Side-chain changes in an antibody Fv against a RelE/ParE family toxin

The target was a type II toxin-antitoxin system RelE/ParE family toxin from Fastidiosibacteraceae.

Target sequence: MWEIKQTKEFESWYDELTEEKAIAITKKILVIEKIGNLATLKQGSKSLKKGLFELRDKEYGLRAYYCFHGAQIVLLLNGGDKNTKKQQEKDIKKARELLENIKRGYYEQAEVKQF

Starting Fv, numbered sequentially along each chain: VH: DVQLQESGPSLVKPSQTLSLTCSVTGDSITSFEGSWIRKFPGNRLEYMGFVYYDGTTNYNPSLKSRISITRDTSKNQYYLDLNSVTTEDTATYYCANGDEFYWGQGTLVTVSA VL: DIVLTQSPATLSVTPGNSVSLSCRASQSIGLKLHWYQQKSHESPRLLIKYASFLESGIPSRFSGSGSGTDFTLSINSVETEDFGMYFCQQRKDDNYTFGGGTKLEIK

Predicted structure:
């Protein structure tokens, strides 16, 4: 079983979702808790290269961006609704910025918490 | 299969420090947060605090002046210190891990003169 | 502090009947509510995460619903092993407070 952590950016996005959208994305996140990196093979997830992953909910057009940290931690970086291509590019760019901060070790506990 | 076990004294005198140890087997505590919860007589649960995998802590504000949660990753253990106890601190103390999915069996601590 | 109020404090039921347990939060917590069961002489057991997601190994007669401030744990056709205490816990802020509990007992 994998430990799921989240950034403040992800938490803020998640907390503003409608109930039905929050339920939909949570269901898929809990699958990652069980199967980790196999989510790219099973469903709803793909590699965006360089350690960044995308979890999609097609029914509500949701996207959650995440990475693996160490052996047993999944870190939720940020998310977005189904939007224009331009907005998706902005969301991915933000996700990569957050990922780079983690790789550089600028990650503090106050900026990351348990999902 | 992760297992947690609380250990420490079952009797502590008022004004002393209550010190408990949580021993974890089956996985490393460097990947999980550890938490302490207590159950008072009358079946009320109180969340006391946790320590993150990186060693930072968060405490229940009502206990913040008296509580310390620490760990030793080389021994795979969490520790609870509660200072200046009174009889109102009599409770069963639990440690928990992995988003409170894993719980120890609990240890009763009685605070009595 | 986020206060969770559970009702009723005690619920007496004949096995085979269904029950609902209430948890109300003093402010909106979205879906960030967990449910635990604690039987006599046992440690608490996580039943439900995020208001409605049943943990692996928990019987399907348990279900959860609600969001915001009002939450319900339902047990369809109560069995004898279900008697004990039930607690809700909020995880909206880092002070993961519990409700006062509901005792489910045999009628």
């Amino acid at each position: 079983m994998w430990e799921i952590k989240q950034t403040k950016e992800f938490e803020s996005w998640y907390d503003e979702l409608t109930e039905e959208k929050a339920i939909a994305i949570t269901k898929k996140i809990l699958v990652i808790e069980k199967i980790g990196n196999l989510a790219t093979l099973k469903q709803g997830s793909k590699s965006l290269k360089k350690g960044l992953f995308e979890l999609r909910d097609k029914e509500y057009g949701l996207r959650a961006y995440y990475c693996f940290h160490g052996a047993q931690i999944v870190l939720l970086l940020n998310g977005g609704d189904k939007n224009t291509k331009k907005q998706q590019e902005k969301d991915i760019k933000k996700a990569r910025e957050l990922l780079e901060n983690i790789k550089r070790g600028y990650y503090e506990q106050a900026e990351v918490k348990q999902f | 299969d992760v297992q947690l076990q609380e250990s420490g004294p079952s009797l502590v005198k008022p004004s002393q420090t209550l010190s408990l140890t949580c021993s974890v087997t089956g996985d490393s505590i460097t990947s999980f947060e550890g938490s302490w919860i207590r159950k008072f007589p009358g079946n009320r649960l109180e969340y006391m605090g946790f320590v993150y995998y990186d060693g930072t802590t968060n405490y229940n504000p009502s206990l913040k002046s008296r509580i310390s949660i620490t760990r030793d990753t080389s021994k795979n253990q969490y520790y609870l210190d509660l200072n200046s106890v009174t009889t109102e601190d009599t409770a069963t103390y639990y440690c928990a891990n992995g988003d409170e999915f894993y719980w120890g069996q609990g240890t009763l601590v009685t605070v009595s003169a | 502090d986020i206060v969770l109020t559970q009702s009723p404090a005690t619920l007496s039921v004949t096995p085979g009947n269904s029950v609902s347990l209430s948890c109300r939060a003093s402010q909106s917590i979205g879906l960030k509510l967990h449910w635990y069961q604690q039987k006599s002489h046992e440690s608490p057991r996580l039943l439900i995460k995020y208001a409605s997601f049943l943990e692996s190994g928990i019987p399907s007669r348990f279900s959860g619903s609600g969001s915001g401030t009002d939450f319900t744990l339902s047990i369809n056709s109560v069995e004898t092993e279900d008697f004990g205490m039930y607690f809700c816990q909020q995880r909206k802020d880092d002070n993961y407070t519990f409700g006062g509990g509901t005792k489910l007992e045999i009628k």

All the structures and binding effects described here were computed, and none was measured at the bench.

Step 1, heavy-chain Tyr52→Asp in CDR-H2, was predicted to impair binding. The tyrosine had brushed the target's Val112, Lys113 and Gln114. The aspartate formed a salt bridge with target Lys5, but heavy-chain Glu33 lost its own bridge to that lysine. The change probably just swapped one acidic partner for another while giving up the ring.

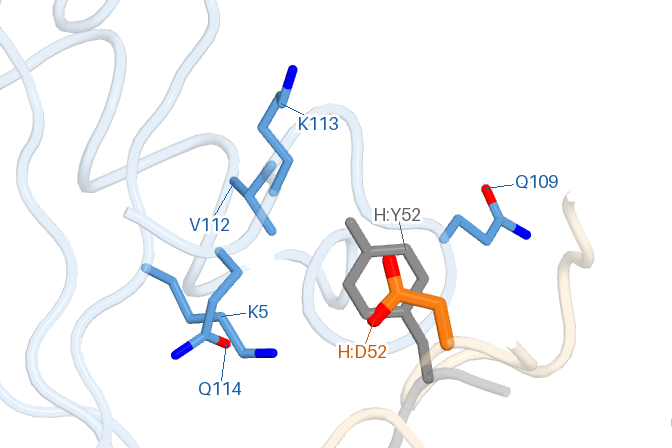
Heavy-chain Tyr52→Asp, with the old side chain in gray, the new one in orange, and target Lys5, Gln109 and Val112 to Gln114 in blue. Throughout, dashed lines are the polar contacts of just the one model drawn; only those that persist from model to model count as bonds in the text.

Step 2, light-chain Leu31→Asn in CDR-L1, was predicted to diminish binding sharply. The leucine had rested against Ala22 and Ile23 on a target helix, and the variant could not be placed reliably. A polar amide is likely a poor cover for that nonpolar patch.

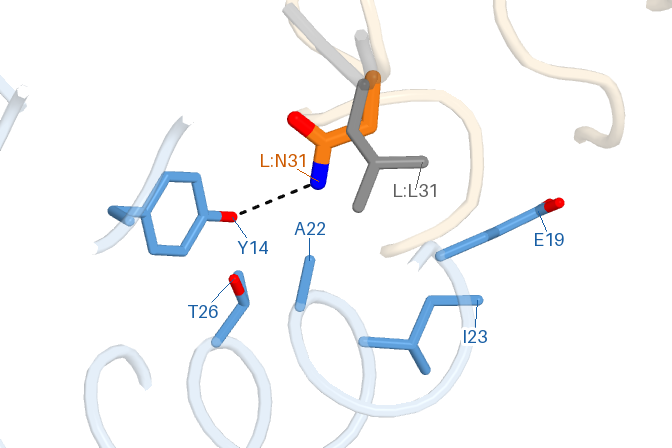
Light-chain Leu31→Asn beside target Glu19, Ala22, Ile23 and Thr26.

In step 3, light-chain Tyr96→Leu in CDR-L3 was predicted to impair binding. The tyrosine had only grazed target Gln114, and the leucine made no consistent contact, perhaps for lack of reach. A hydrogen bond between light-chain Ser56 and target Lys34 also disappeared.

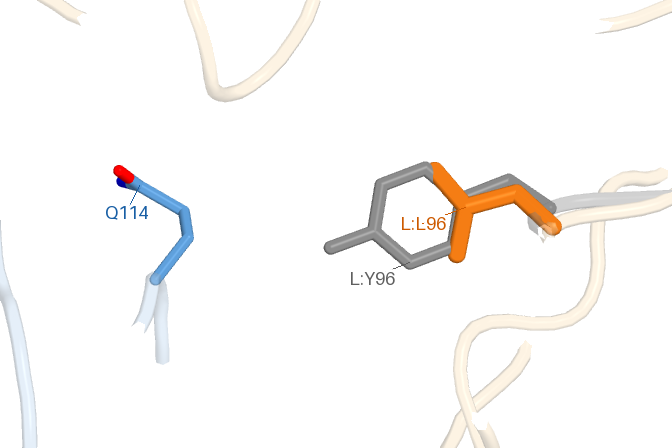
Light-chain Tyr96→Leu near target Gln114.

Step 4 tried light-chain Phe53→Ser in CDR-L2, which was predicted to impair binding severely. The ring had lain across target Ile23, Thr26, Lys27 and Leu30, along one face of a helix. With serine there was no dependable model of the complex, plausibly because so small and polar a residue leaves that face uncovered.

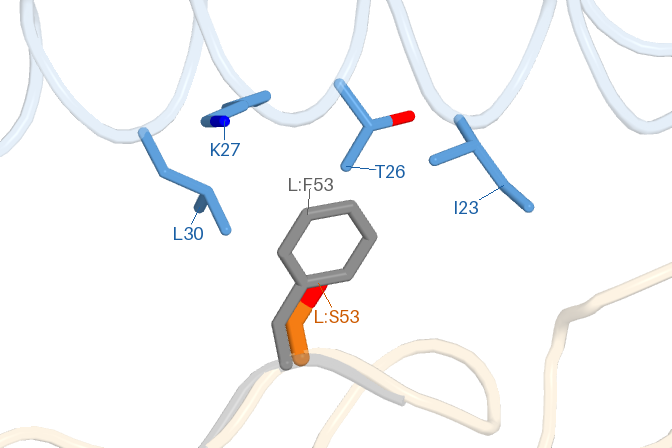
Light-chain Phe53→Ser, overlaid on the earlier pose, with target Ile23, Thr26, Lys27 and Leu30.

Step 5 combined heavy-chain Phe32→Ile in CDR-H1 with light-chain Arg91→Gln in CDR-L3, and the pair was predicted to diminish binding greatly. The phenylalanine had leaned on target Glu3, while the arginine had lightly touched target Gln114. The variant's placement was uncertain, and the loss could not be assigned to either change alone.

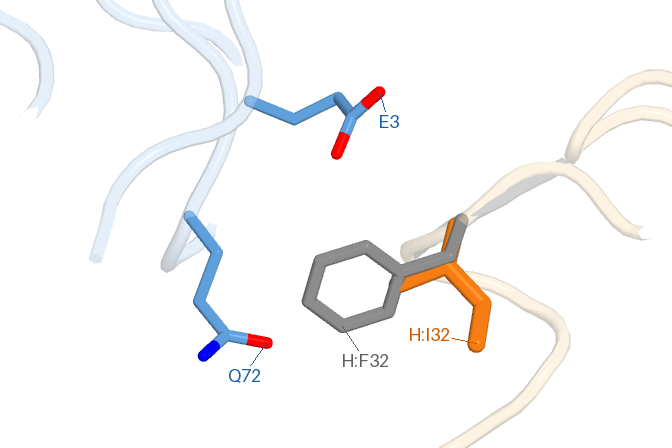
Heavy-chain Phe32→Ile, overlaid on the earlier pose, with target Glu3 and Gln72.

Light-chain Lys92→Leu in CDR-L3, step 6, was predicted to impair binding heavily. The lysine had formed a salt bridge with target Asp15, which leucine cannot do, and no clear binding arrangement emerged. This acidic spot appeared to need a positive partner.

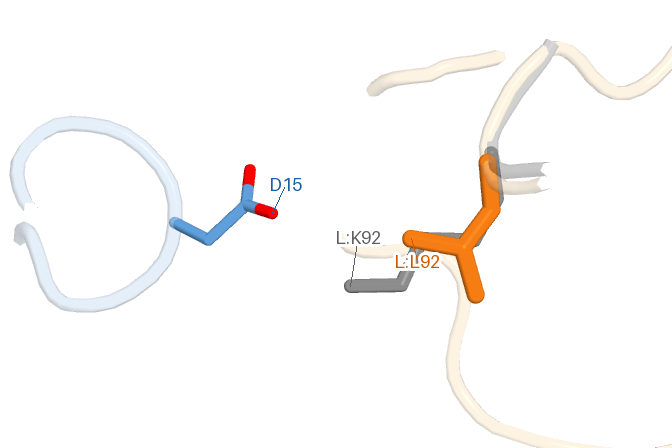
Light-chain Lys92→Leu next to target Asp15.

Step 7, heavy-chain Tyr53→Glu in CDR-H2, was predicted to diminish binding. The tyrosine had sat against target Lys5 and Ile73. The glutamate gained a salt bridge to that lysine but lost the isoleucine contact and came close to target Glu3. Repulsion and lost packing may have outweighed the new bridge.

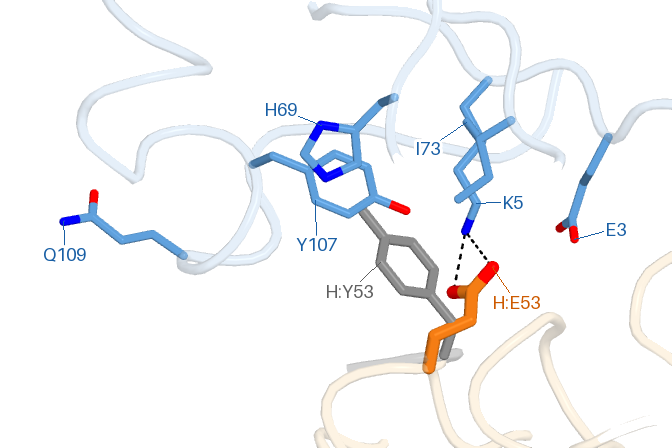
Heavy-chain Tyr53→Glu among target Glu3, Lys5, His69 and Ile73.

In step 8, light-chain Lys32→Met in CDR-L1 was predicted to diminish binding steeply. The lysine had bridged to target Glu11 and Asp15 while lying against target Tyr14, and the variant could not be positioned with confidence. Methionine is similar in length but neutral, so the charge was probably what mattered. The starting design remained the running best.

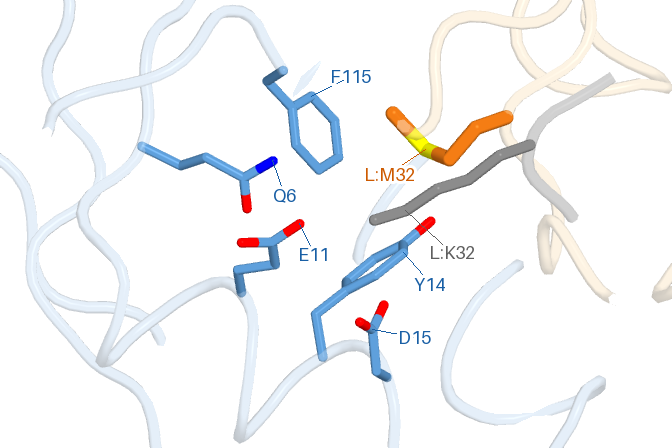
Light-chain Lys32→Met with target Glu11, Tyr14 and Asp15.

Step 9, heavy-chain Asp99→Asn in CDR-H3, was predicted to improve binding. The aspartate had skimmed target Glu3 and Gln114, and the asparagine added equally faint contacts with target Trp2, Ile4 and Glu33. Elsewhere, target Gln114 gained hydrogen bonds with heavy-chain Glu33, the heavy-chain Gly98 backbone and light-chain Arg91. Removing a negative charge near target Glu3 may have let the loop settle more closely. This variant became the running best.

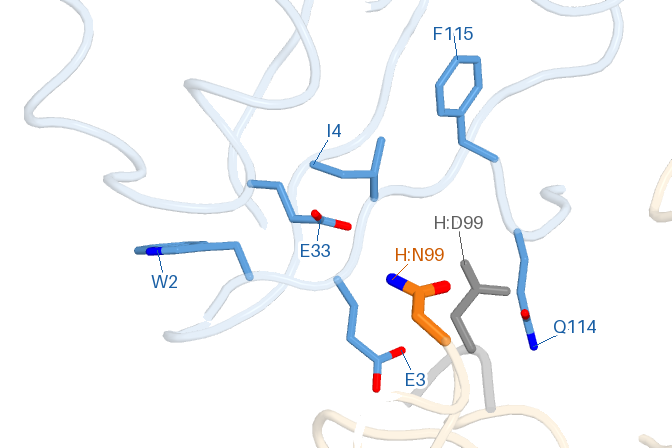
Heavy-chain Asp99→Asn amid target Trp2, Glu3, Ile4, Glu33 and Gln114.

Step 10, heavy-chain Phe101→Tyr in CDR-H3, left predicted binding about the same. The phenylalanine had contacted target Met1 and Glu33, whereas the tyrosine kept only Met1. Target Gln114 also lost its hydrogen bonds with heavy-chain Gly98 and light-chain Arg91. The contacts did not explain why these losses cost so little, and the change was not kept.

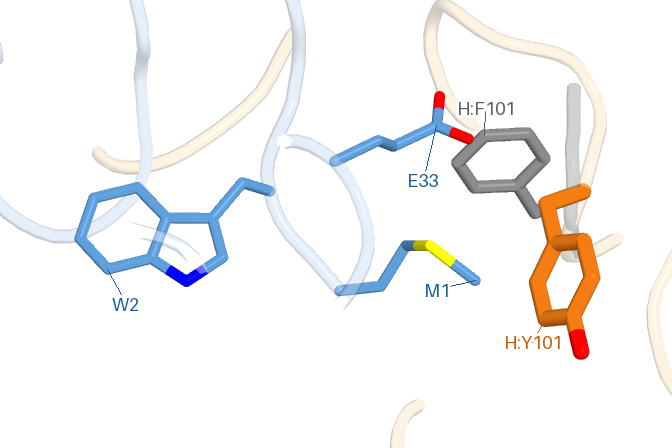
Heavy-chain Phe101→Tyr by target Met1, Trp2 and Glu33.

In step 11, heavy-chain Ile29→Arg in CDR-H1 was predicted to boost binding. The isoleucine had made no lasting contact, but the arginine formed a salt bridge with target Glu3 and both touched and hydrogen-bonded to target Gln72. Its reach and polar tip apparently outweighed losses elsewhere: heavy-chain Phe32 left target Glu3, heavy-chain Tyr53 left target Ile73, and light-chain Arg91 no longer bonded to target Gln114. Arg29 joined Asn99 in the heavy chain of the running best.

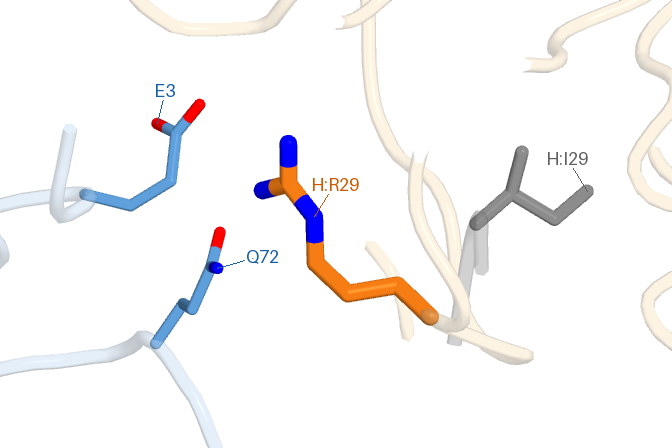
Heavy-chain Ile29→Arg, with the old binder overlaid on the new pose, near target Glu3 and Gln72.

Step 12 paired heavy-chain Tyr53→Arg with light-chain Tyr96→Arg, and predicted binding was essentially unchanged. Heavy-chain Tyr53 had by then been resting on target Tyr107. Its replacement bridged to target Glu3 and touched Gln109, but sat near the target's positive Lys5. Light-chain position 96 grazed target Gln114 either way, while heavy-chain Phe50 lost contact with that glutamine. Taken with step 7, this suggested that either charge at heavy-chain 53 meets both attraction and repulsion. Neither change was kept.

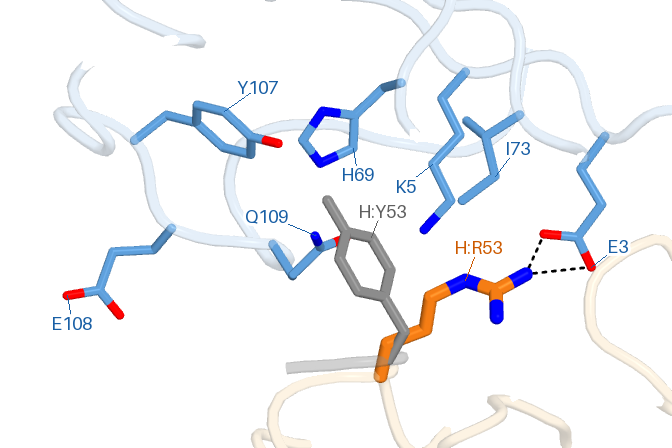
Heavy-chain Tyr53→Arg among target Glu3, Lys5, Tyr107 and Gln109.

Heavy-chain Asp27→Tyr in CDR-H1, step 13, made no appreciable difference to predicted binding. The aspartate had just reached target Gln72. The tyrosine lay against target Gln72 and Glu3 and hydrogen-bonded to the latter, as did the heavy-chain Gly98 backbone. However, heavy-chain Arg29 lost its salt bridge to that glutamate, so gains and losses may have cancelled. The running best stood.

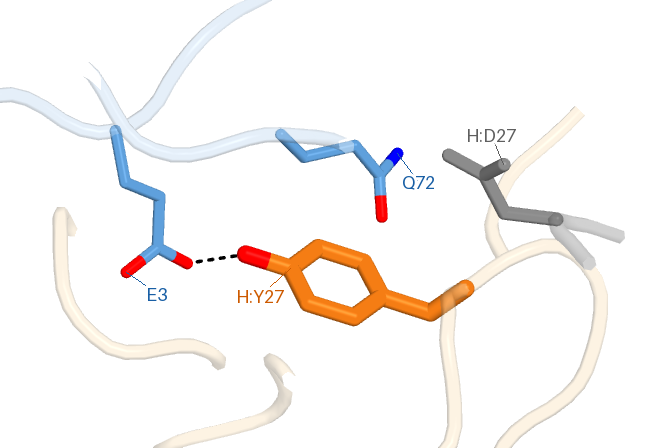
Heavy-chain Asp27→Tyr beside target Glu3 and Gln72.

Step 14 combined heavy-chain Asp54→Thr in CDR-H2 with heavy-chain Phe101→Tyr, and together they were predicted to improve binding. The aspartate had pressed against target Glu108, whereas the neutral threonine met target Tyr107, possibly easing repulsion. Phe101 had been touching only target Met1, and the tyrosine added packing and a hydrogen bond with target Glu33. Heavy-chain Tyr52 also settled onto target Lys5 and Lys113 and bonded to the target's Gln114 backbone.

Salt bridges from heavy-chain Arg29 to target Glu3 and from light-chain Lys32 to target Glu11 were lost. Phe101→Tyr alone had been neutral in step 10, but in a different background, so the credit could not be divided. Both changes entered the running best.

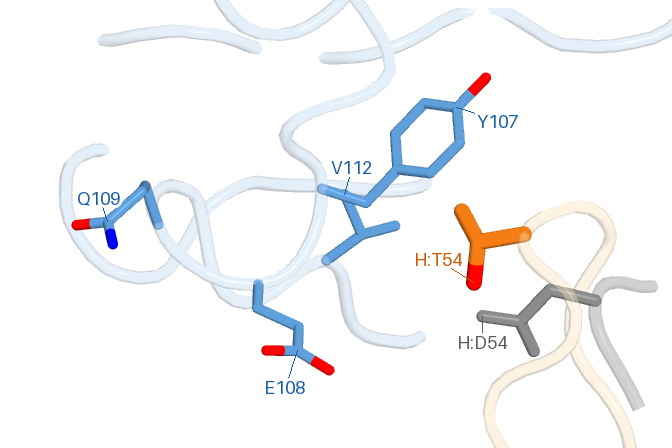
Heavy-chain Asp54→Thr with target Tyr107, Glu108, Gln109 and Val112.

Step 15 made the heavy-chain reversions Arg29→Ile and Tyr101→Phe, which were predicted to impair binding. The arginine had touched target Ala71 and bonded through its backbone to target Gln72, while the isoleucine held no stable contact. The phenylalanine kept target Met1 but lost Glu33. Heavy-chain Phe50 and Tyr52 also lost contacts, although others returned, including the bridge from light-chain Lys32 to target Glu11. At least one of the replaced residues therefore seemed useful, and both stayed in the running best.

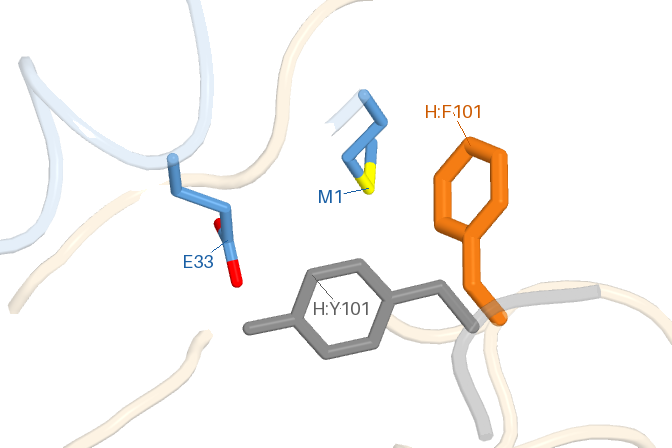
Heavy-chain Tyr101→Phe by target Met1 and Glu33.

In step 16, heavy-chain Glu33→Leu in CDR-H1 and heavy-chain Tyr52→Phe were together predicted to diminish binding greatly. The glutamate had bridged to target Lys5 despite lying near target Glu3, and the leucine touched target Gln114 instead. The tyrosine had covered target Lys5 and Val112 to Gln114, with a hydrogen bond to the Gln114 backbone, while phenylalanine made only glancing contacts. Heavy-chain Phe50, Tyr53 and Thr54 lost packing too. The carboxylate, the hydroxyl or both probably anchored this region.

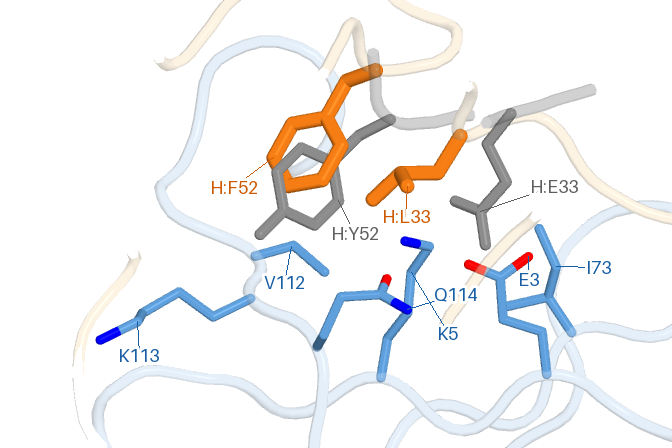
Heavy-chain Glu33→Leu and Tyr52→Phe with target Glu3, Lys5 and Val112 to Gln114.

Step 17, light-chain Phe53→Tyr, was predicted to impair binding. The ring stayed on target Thr26, Lys27 and Leu30 and gained a hydrogen bond to the target's Ile23 backbone. Across the interface, however, heavy-chain Tyr52 lost its hold on target Lys5 and Gln114. Accommodating the hydroxyl may have shifted the Fv at the heavy chain's expense.

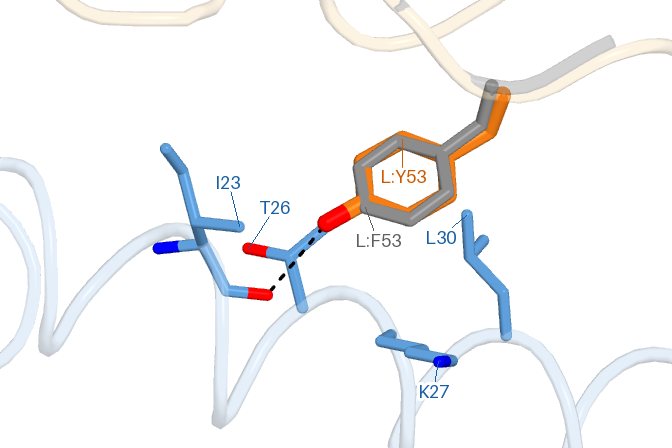
Light-chain Phe53→Tyr against target Ile23, Thr26, Lys27 and Leu30.

The best design overall came from step 14 and was predicted to bind far better than the start, with a confidently modelled interface. It carried heavy-chain Ile29→Arg, Asp54→Thr, Asp99→Asn and Phe101→Tyr, with the light chain unchanged.

Final Fv: VH: DVQLQESGPSLVKPSQTLSLTCSVTGDSRTSFEGSWIRKFPGNRLEYMGFVYYTGTTNYNPSLKSRISITRDTSKNQYYLDLNSVTTEDTATYYCANGNEYYWGQGTLVTVSA VL: DIVLTQSPATLSVTPGNSVSLSCRASQSIGLKLHWYQQKSHESPRLLIKYASFLESGIPSRFSGSGSGTDFTLSINSVETEDFGMYFCQQRKDDNYTFGGGTKLEIK

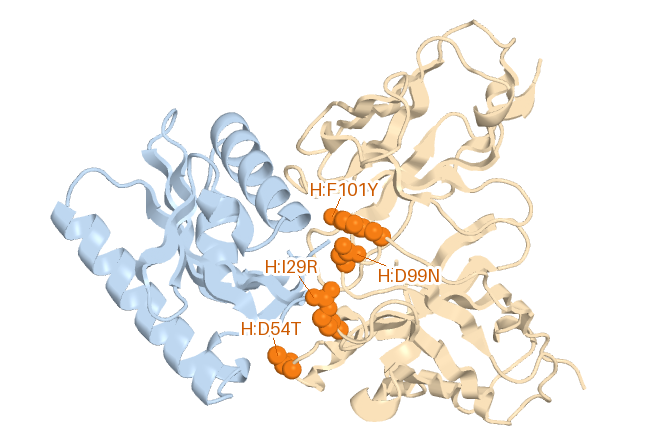
The final complex, with the target in pale blue, the binder in pale orange, and side chains that differ from the start as orange spheres.

On the light chain, the predictions favored lysines at 32 and 92 facing target Asp15, and nonpolar Leu31 and Phe53 on the target helix spanning Ala22 to Leu30. Removing either charge or putting a small polar residue at either nonpolar site carried a large predicted cost, and even an added hydroxyl at 53 was disfavored.

On the heavy chain, they favored keeping Glu33 and Tyr52 around target Lys5 and Gln114, with neutral Asn99 in place of an aspartate near target Glu3. They also favored a long, polar Arg29 reaching toward target Ala71 and Gln72, and the Thr54 and Tyr101 pair against target Tyr107, Met1 and Glu33. They gave no support to a charge at heavy-chain 53, between the target's oppositely charged Glu3 and Lys5, or to new contacts that merely took a partner from another binder residue.